Interviewer: The target is the archaeal DNA-binding protein Mbur_0117: MDDLEAIRQKRLAELQQQQSSPQNDAQAAYQQEQAQAERDEQVKAVLRQVMTPEARERLTRLRLSRKELVEQLESQLVMLAQNGRLQTKIDDEKLKVLLTQMQPQKRQTSITRM

The starting nanobody, numbered sequentially along its chain, is: QVQLQESGGGLVQPGGSLRLSCAASGFTSGIIVDSWVRQAPEKGLEWVSTIISVLGETYYKDSVKGRFTVSRDNAKNTLYLQMNSLKPEDAAQYYCARETFERRGGRVHPVDLRGQGTQVTVSS

Predicted complex (target, then binder):
Amino acid sequence: MDDLEAIRQKRLAELQQQQSSPQNDAQAAYQQEQAQAERDEQVKAVLRQVMTPEARERLTRLRLSRKELVEQLESQLVMLAQNGRLQTKIDDEKLKVLLTQMQPQKRQTSITRM
Amino acid sequence: QVQLQESGGGLVQPGGSLRLSCAASGFTSGIIVDSWVRQAPEKGLEWVSTIISVLGETYYKDSVKGRFTVSRDNAKNTLYLQMNSLKPEDAAQYYCARETFERRGGRVHPVDLRGQGTQVTVSS
């Protein structure tokens, strides 16, 4: 193996080591952050199409105390909108009904009278 | 294990009426999208009507608007399709389909359910 081949093998090893460098980890983290921001903007765009401004404002307020409930509803709305299931906007009154249905309900006792 | 069971099909004369039922078993939470779809011989599945649970929004294929009414009884967990002014082209196997959601491992997953169907025959 001549000196030129040894130099090429060293350069290949250096390039492979560079692929696992901290710079590659930082680039992957940046790309993941960009992908998340794009998904968040897509969700906001969908919600503007399928909800009235008053309904969106209610979700924003509710998110402060009930984040998981709001995210669960948003996920369902986005999935339904993407499948073409929502053809009219959800107004604030319809949203209130949905939120009541989705909360973990306190058990209403089914009473068999004895 | 959630199941859907259709009933109410049968033979009717043109211009007649039928009411289909779809009984659902099992617990439901969140948004429920119930649909009626139908399949005539030599044709694919055709969407007929949709109702979105407590929203009460209803949607119809143009050819059935004014003749068919979809509704839901939440207490009985039962979907209905009232079919009036039936035409020969309405003859088909009718299926109910349900799209809903469940939470598993902190994520929302779609769940799709379908029944076995009930036959509607329209003949003079």
């Amino acid at each position: 193996m001549d000196d030129l081949e040894a130099i090429r093998q060293k350069r290949l090893a250096e390039l492979q080591q560079q692929q696992s460098s901290p710079q590659n980890d930082a680039q992957a983290a940046y790309q993941q952050e960009q992908a998340q921001a794009e998904r968040d903007e897509q969700v906001k765009a969908v919600l503007r199409q399928v909800m009235t401004p008053e309904a969106r404002e209610r979700l924003t307020r509710l998110r402060l105390s009930r984040k998981e409930l709001v995210e669960q509803l948003e996920s369902q709305l986005v999935m339904l909108a993407q499948n073409g299931r929502l053809q009219t906007k959800i107004d604030d009154e319809k949203l209130k009904v949905l939120l009541t249905q989705m909360q973990p309900q306190k058990r209403q006792t089914s009473i068999t009278r004895m | 294990q959630v199941q859907l069971q259709e009933s109410g099909g049968g033979l009717v004369q043109p211009g007649g009426s039928l009411r289909l039922s779809c009984a659902a078993s099992g617990f439901t939470s969140g948004i429920i999208v119930d649909s009626w779809v139908r399949q005539a011989p030599e044709k694919g599945l055709e969407w007929v009507s949709t109702i979105i649970s407590v929203l009460g929004e209803t949607y119809y294929k143009d050819s059935v608007k004014g003749r068919f009414t979809v509704s839901r009884d939440n207490a009985k967990n039962t979907l209905y399709l009232q079919m009036n002014s039936l035409k020969p082209e309405d003859a088909a196997q009718y299926y109910c389909a349900r799209e809903t959601f469940e939470r598993r491992g902190g994520r929302v997953h779609p769940v799709d359910l379908r029944g076995q169907g009930t036959q509607v025959t329209v003949s003079s």

Designer: Every structure and binding outcome here is computed, and none is measured.

Interviewer: Take G56M/E99F. The binder's Gly56 in CDR2 has no steady target contact, while Glu99 in CDR3 forms a salt bridge with target Arg85. Does the variant gain or lose affinity?

Designer: It gains predicted affinity and becomes the current lead. Phe99 packs against target Leu80, Asn83 and Arg85, and binder Asp112 takes over the salt bridge. Met56 finds no steady partner. Elsewhere, binder Ile31 reaches target Leu77, and binder Arg103 loses its salt bridge to target Glu68. The ring may add hydrophobic burial while the arginine stays paired, though neither mutation is isolated.

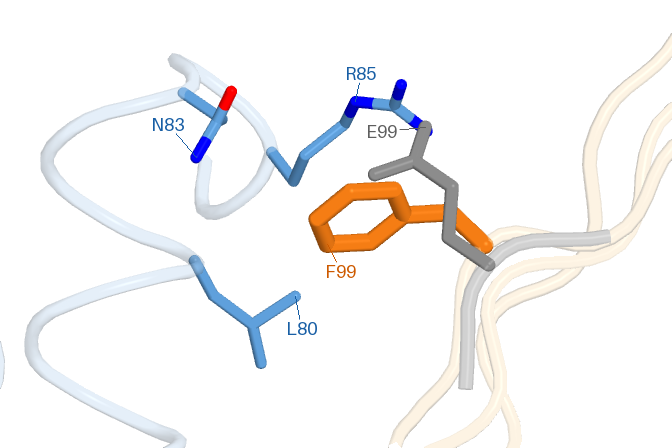
E99F beside target Leu80, Asn83 and Arg85, with the old side chain gray, the new one orange and target residues blue. Only one of the repeated predictions is pictured each time, with dashes for its possible hydrogen bonds; the discussion ignores those that don't recur across predictions.

Interviewer: Y59N/F101M changes CDR2's Tyr59, which rests on target Gln87, and CDR3's Phe101, which covers Gln76, Met79 and Leu80 on a target helix. Would it outcompete the current lead?

Designer: No, it is predicted to lose. No reliable bound arrangement emerges, so I can only suspect that removing two rings costs useful packing.

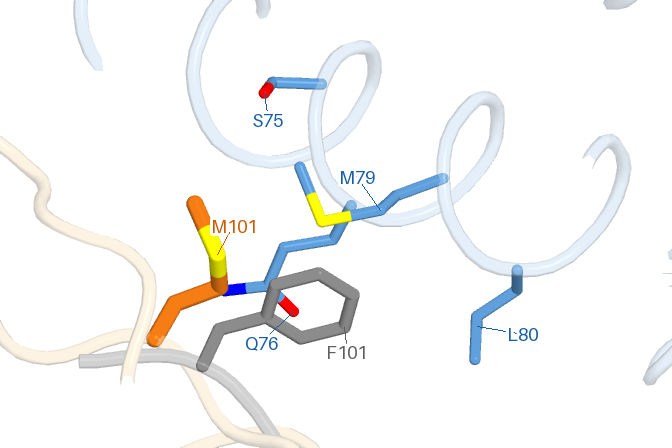
F101M beside target Ser75, Gln76, Met79 and Leu80.

Interviewer: In the binder, Val54 touches target Leu98 and Asp112 pairs with target Arg85. Does V54S/D112E strengthen the hold?

Designer: Yes, predicted binding strengthens, and both mutations carry forward. Ser54 only grazes target Lys94, Val97, Leu98 and Gln101, while Glu112 keeps the salt bridge. A smaller residue may fit better against that helix, or the longer acid may reach the arginine more comfortably.

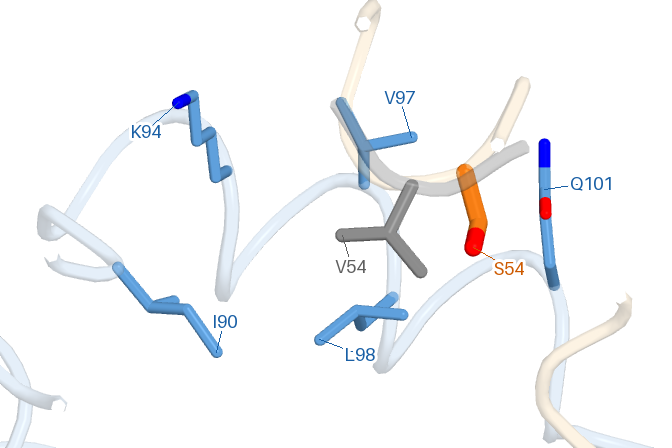
V54S beside target Lys94, Val97, Leu98 and Gln101.

Interviewer: S29A/F99I alters CDR1's Ser29, whose backbone hydrogen-bonds to target Gln76, and the ring lying against target Leu80, Asn83 and Arg85. Is affinity gained or lost?

Designer: Predicted affinity falls sharply, and the binder cannot be placed with confidence. Branched isoleucine may be a poor substitute for a broad ring, but the alanine could contribute too.

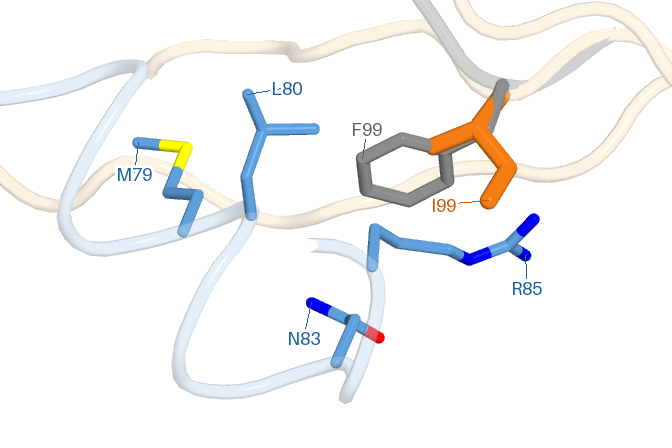
F99I, overlaid on the earlier design's pose, beside target Leu80, Asn83 and Arg85.

Interviewer: S54W/F99I combines that same ring replacement with a change to binder Ser54, which skims the target helix around Leu98. Would it beat the current lead?

Designer: No, it is expected to lose badly, again without a dependable pose. The shared F99I is suspect, although tryptophan could also crowd the helix.

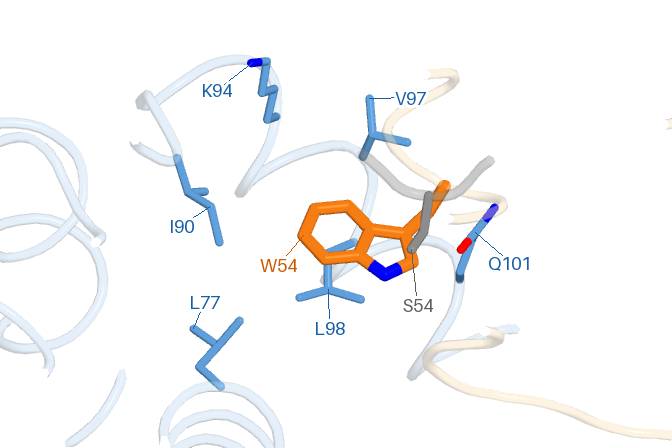
S54W beside target Lys94, Val97, Leu98 and Gln101.

Interviewer: S29G/H109S replaces the serine bonded through its backbone to target Gln76, plus a CDR3 histidine with no steady contact. Does binding strengthen?

Designer: No, modelled binding stays roughly level, so the current lead stands. Gly29 brushes target Gln76, Ser109 remains unengaged, and binder Arg103 gains a hydrogen bond to target Gln72. The lost backbone bond seems either dispensable or compensated.

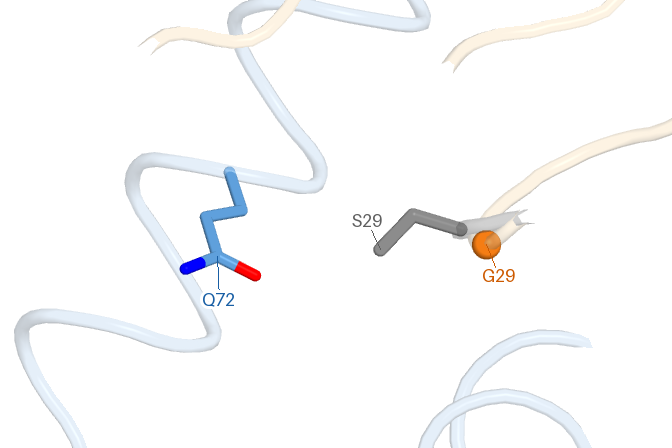
S29G with target Gln72.

Interviewer: In CDR3, Val108 packs against target Gln72 and Gln76, and Pro110 against target Met79. Does V108I/P110T gain or lose affinity?

Designer: Neither, by prediction, and it isn't kept. Ile108 lightly touches target Ser75, Gln76 and Met79, while Thr110 preserves the methionine contact. This stretch appears to tolerate modest changes.

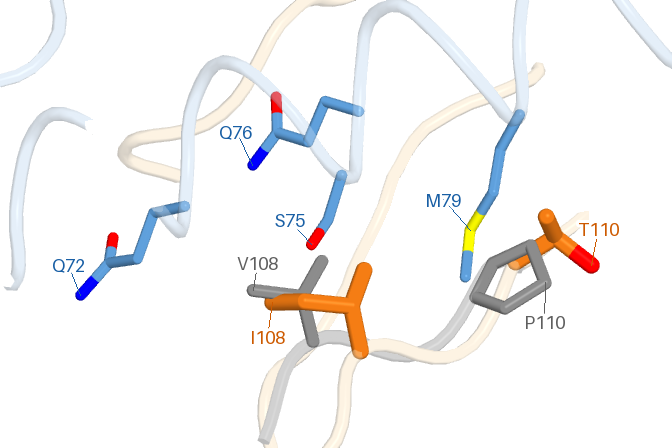
V108I/P110T beside target Gln72, Ser75, Gln76 and Met79.

Interviewer: S54F/F101I changes the serine grazing the target's Leu98 helix and the ring over target Gln76, Met79 and Leu80. Would it outcompete the current lead?

Designer: No, it is predicted to lose by a wide margin. Phe54 meets target Gln101, Ile101 keeps the old ring's partners, and binder Val108 leaves target Gln72. Those contacts hardly explain so large a drop, though bulk at binder position 54 may fit poorly.

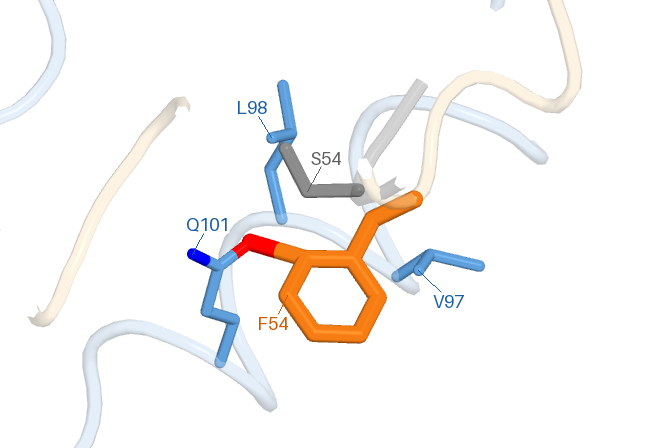
S54F beside target Val97, Leu98 and Gln101.

Interviewer: CDR2's Glu57 hydrogen-bonds to target Thr88 and lies against target Lys94, forming a salt bridge. Does E57M strengthen the hold?

Designer: Yes, computed binding strengthens, making this the current lead. Met57 packs against target Ile90 and Lys94. Binder Tyr59 gains hydrogen bonds to target Thr88 and the Gln87 backbone, while binder Val108 loses target Gln72. A flexible, nonpolar chain probably suits the isoleucine and the lysine's hydrocarbon stem, without the cost of stripping water from a charge.

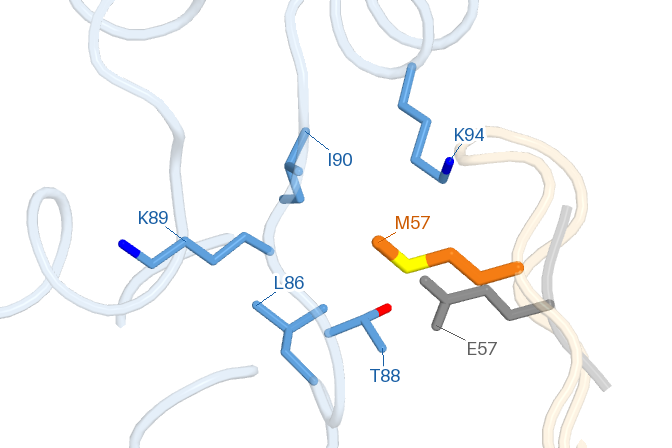
E57M beside target Thr88, Ile90 and Lys94.

Interviewer: M57V/F101R replaces that methionine on target Ile90 and Lys94, along with the ring on target Gln76, Met79 and Leu80. Does affinity rise or fall?

Designer: Predicted affinity falls steeply, with no trustworthy pose to inspect. Valine may lack the reach, and arginine would bring charge to a largely nonpolar patch.

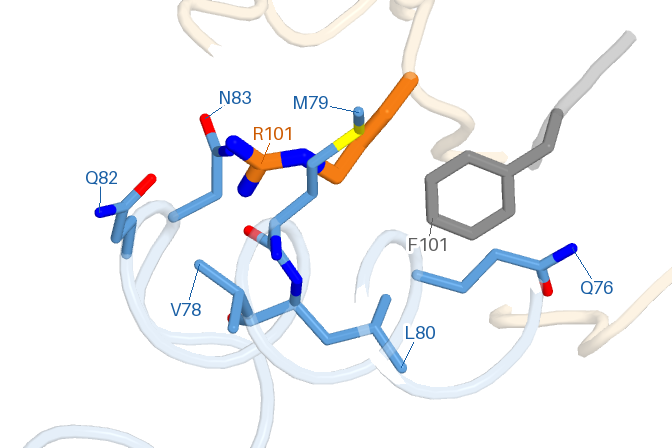
F101R, overlaid on the earlier design's pose, beside target Gln76, Met79, Leu80 and Asn83.

Interviewer: CDR1's Ile31 touches target Leu80 and Leu98 and makes a backbone hydrogen bond to Gln76. Binder Ser54 now shares a backbone-to-backbone hydrogen bond with target Leu98. Would I31F/S54W beat the current lead?

Designer: No, it is expected to fall far behind, and its placement is uncertain. Both positions adjoin the same target leucine, so two large rings may overfill the space.

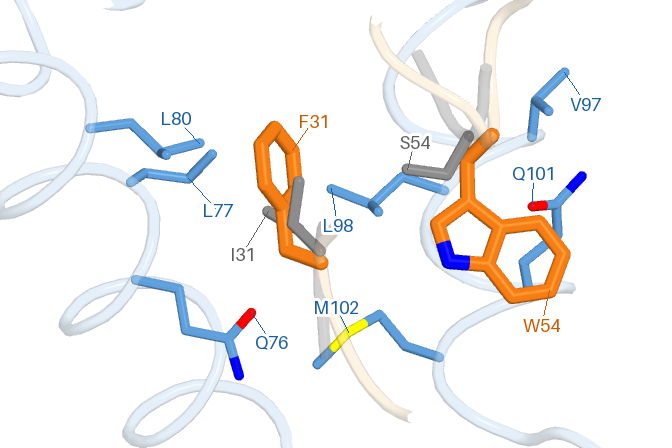
I31F/S54W, overlaid on the earlier design's pose, beside target Gln76, Leu80, Leu98 and Gln101.

Interviewer: S54A/M56G changes that serine by target Leu98 and binder Met56, which now rests on target Lys94 and Val97. Does binding get stronger?

Designer: No, modelled binding weakens. Ala54 only skims the helix, without the backbone bond, and Gly56 has no lasting contact. Losing the methionine's packing is a plausible cause, though the serine may matter too.

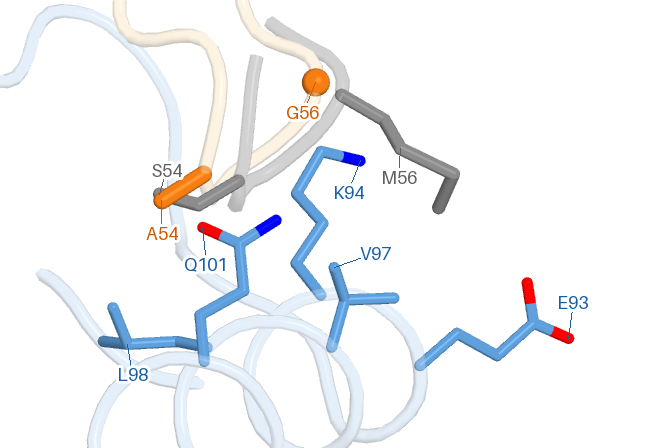
S54A/M56G beside target Lys94, Val97, Leu98 and Gln101.

Interviewer: M56D/F101Y swaps the methionine on target Lys94 and Val97 and the phenylalanine on target Gln76, Met79 and Leu80. Is that a gain or loss in affinity?

Designer: It is a large predicted loss. Asp56 scarcely reaches target Lys94, and Tyr101 keeps target Gln76 and Met79 but loses Leu80. Both mutations add polarity where nonpolar packing seems preferred.

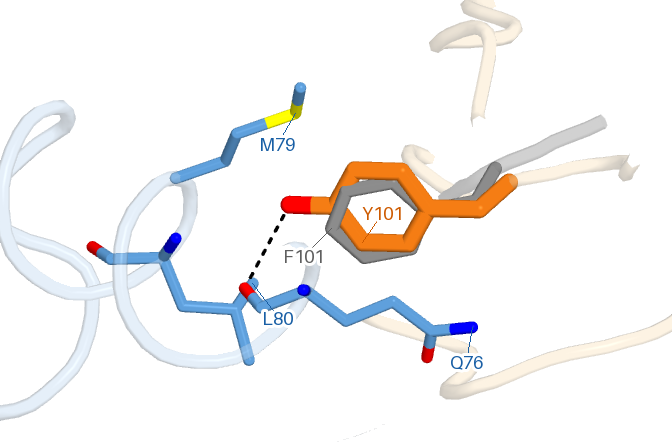
F101Y beside target Gln76, Met79 and Leu80.

Interviewer: Binder Met57 lies against target Ile90 and Lys94, while its neighbor Thr58 has no steady contact. Would M57Q/T58I outcompete the current lead?

Designer: No, the prediction has it losing. Gln57 hydrogen-bonds to target Thr88, binder Tyr59 loses its own bond there, and Ile58 stays unengaged. Binder Ser54 and Val108 gain packing on target Leu98 and Gln72 respectively, but that may not repay the methionine's lost hydrophobic contact.

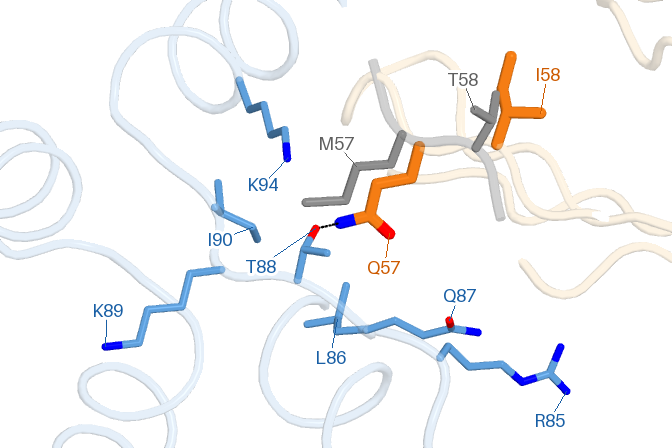
M57Q/T58I beside target Gln87, Thr88, Ile90 and Lys94.

Interviewer: M56D/M57Y replaces both methionines, which together cover target Ile90, Lys94 and Val97. Does it tighten the hold?

Designer: No, predicted binding is much weaker. Asp56 merely brushes target Lys94. Tyr57 packs against target Thr88 and Lys94 and hydrogen-bonds to the Lys89 backbone. Giving up the target's nonpolar Ile90 and Val97 probably outweighs that new bond.

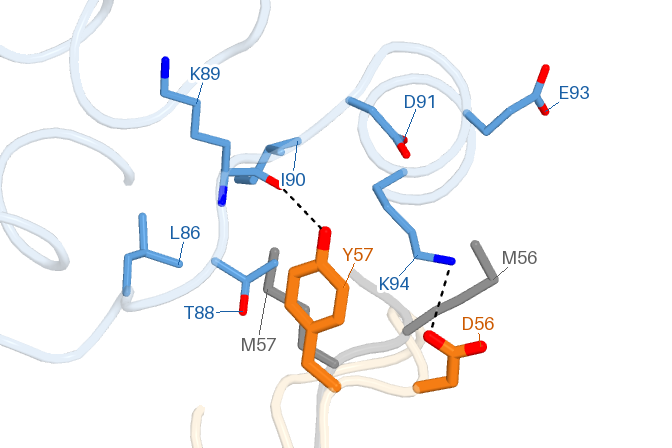
M56D/M57Y beside target Thr88, Lys89, Ile90 and Lys94.

Interviewer: Binder His109 has no regular partner on the target. Does H109S alone gain or lose affinity?

Designer: Computed affinity is about the same, so the current lead stays. Ser109 finds no partner either, which likely explains the indifference.

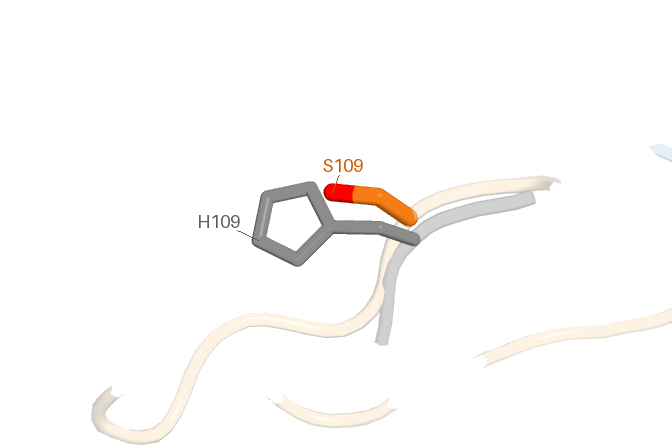
H109S, with no target residue near enough to draw.

Interviewer: F101M/R103H changes the ring on target Gln76, Met79 and Leu80 and the arginine hydrogen-bonded to target Gln72. Would it beat the current lead?

Designer: Probably not; they are predicted to be evenly matched, and the variant isn't kept. Met101 retains the ring's partners, His103 loses contact, and binder Met57 picks up target Thr88. Methionine apparently can stand in for the ring, which points toward Y59N in the earlier Y59N/F101M loss, although the background differs.

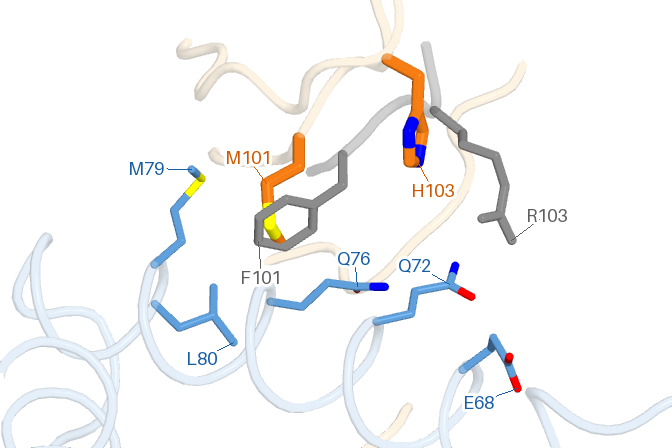
F101M/R103H beside target Gln72, Gln76, Met79 and Leu80.

Interviewer: Binder Ile31 touches target Leu80 and Leu98, with its backbone bonded to Gln76, and binder Leu55 sits against target Ile90, Lys94 and Leu98. Does I31M/L55V strengthen binding?

Designer: No, modelled binding weakens greatly. Met31 keeps those contacts and adds target Leu77, but Val55 loses target Ile90 and binder Met56 slips off target Lys94. Binder Val33 and Met57 gain target Leu80 and Thr88 respectively. Shortening the leucine may loosen CDR2's packing, though I31M could share the blame.

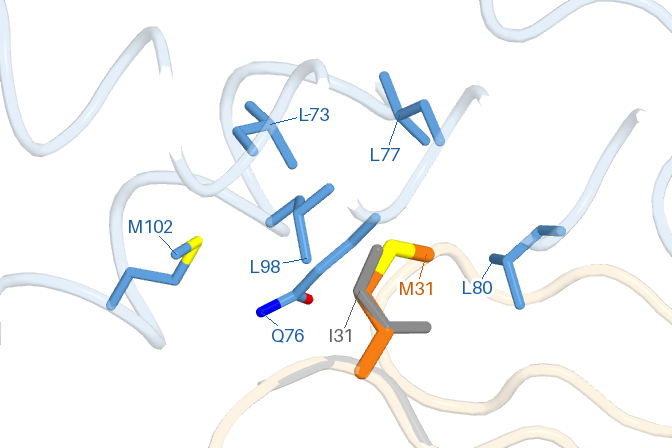
I31M beside target Gln76, Leu77, Leu80 and Leu98.

Interviewer: Which design comes out best overall?

Designer: The one carrying V54S/G56M/E57M/E99F/D112E. It is predicted to bind far better than the start, with moderate confidence in its interface. Its sequence is: QVQLQESGGGLVQPGGSLRLSCAASGFTSGIIVDSWVRQAPEKGLEWVSTIISSLMMTYYKDSVKGRFTVSRDNAKNTLYLQMNSLKPEDAAQYYCARFTFERRGGRVHPVELRGQGTQVTVSS

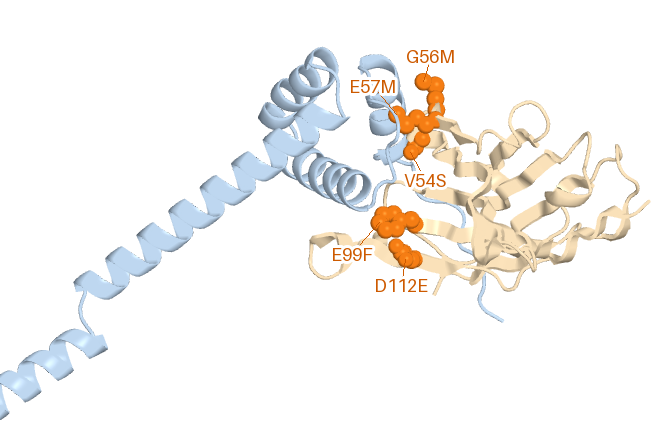
The whole final complex, with the target pale blue, the binder pale orange and side chains that differ from the start as orange spheres.

Interviewer: What does this target want from a binder?

Designer: The predictions favor nonpolar packing on two target helices and the loop between them. In CDR2, that means Leu55, Met56 and Met57 over target Ile90, Lys94, Val97 and Leu98, with E57M the only improvement traced to a single mutation. Beside them, they favor a small Ser54 and a Tyr59 that hydrogen-bonds to the target loop.

CDR1's Ile31 spans target Leu80 and Leu98. In CDR3, the predictions favor Phe99 against target Leu80, Asn83 and Arg85, an acid at binder position 112 to pair with that arginine, and phenylalanine or possibly methionine at binder position 101. Binder positions 29, 103, 108, 109 and 110 look more forgiving.

They argue against large rings at binder position 54, shorter or polar replacements at 55 through 57, isoleucine at 99, and charged or polar groups at 101. Those warnings all come from paired mutations, so each remains an inference.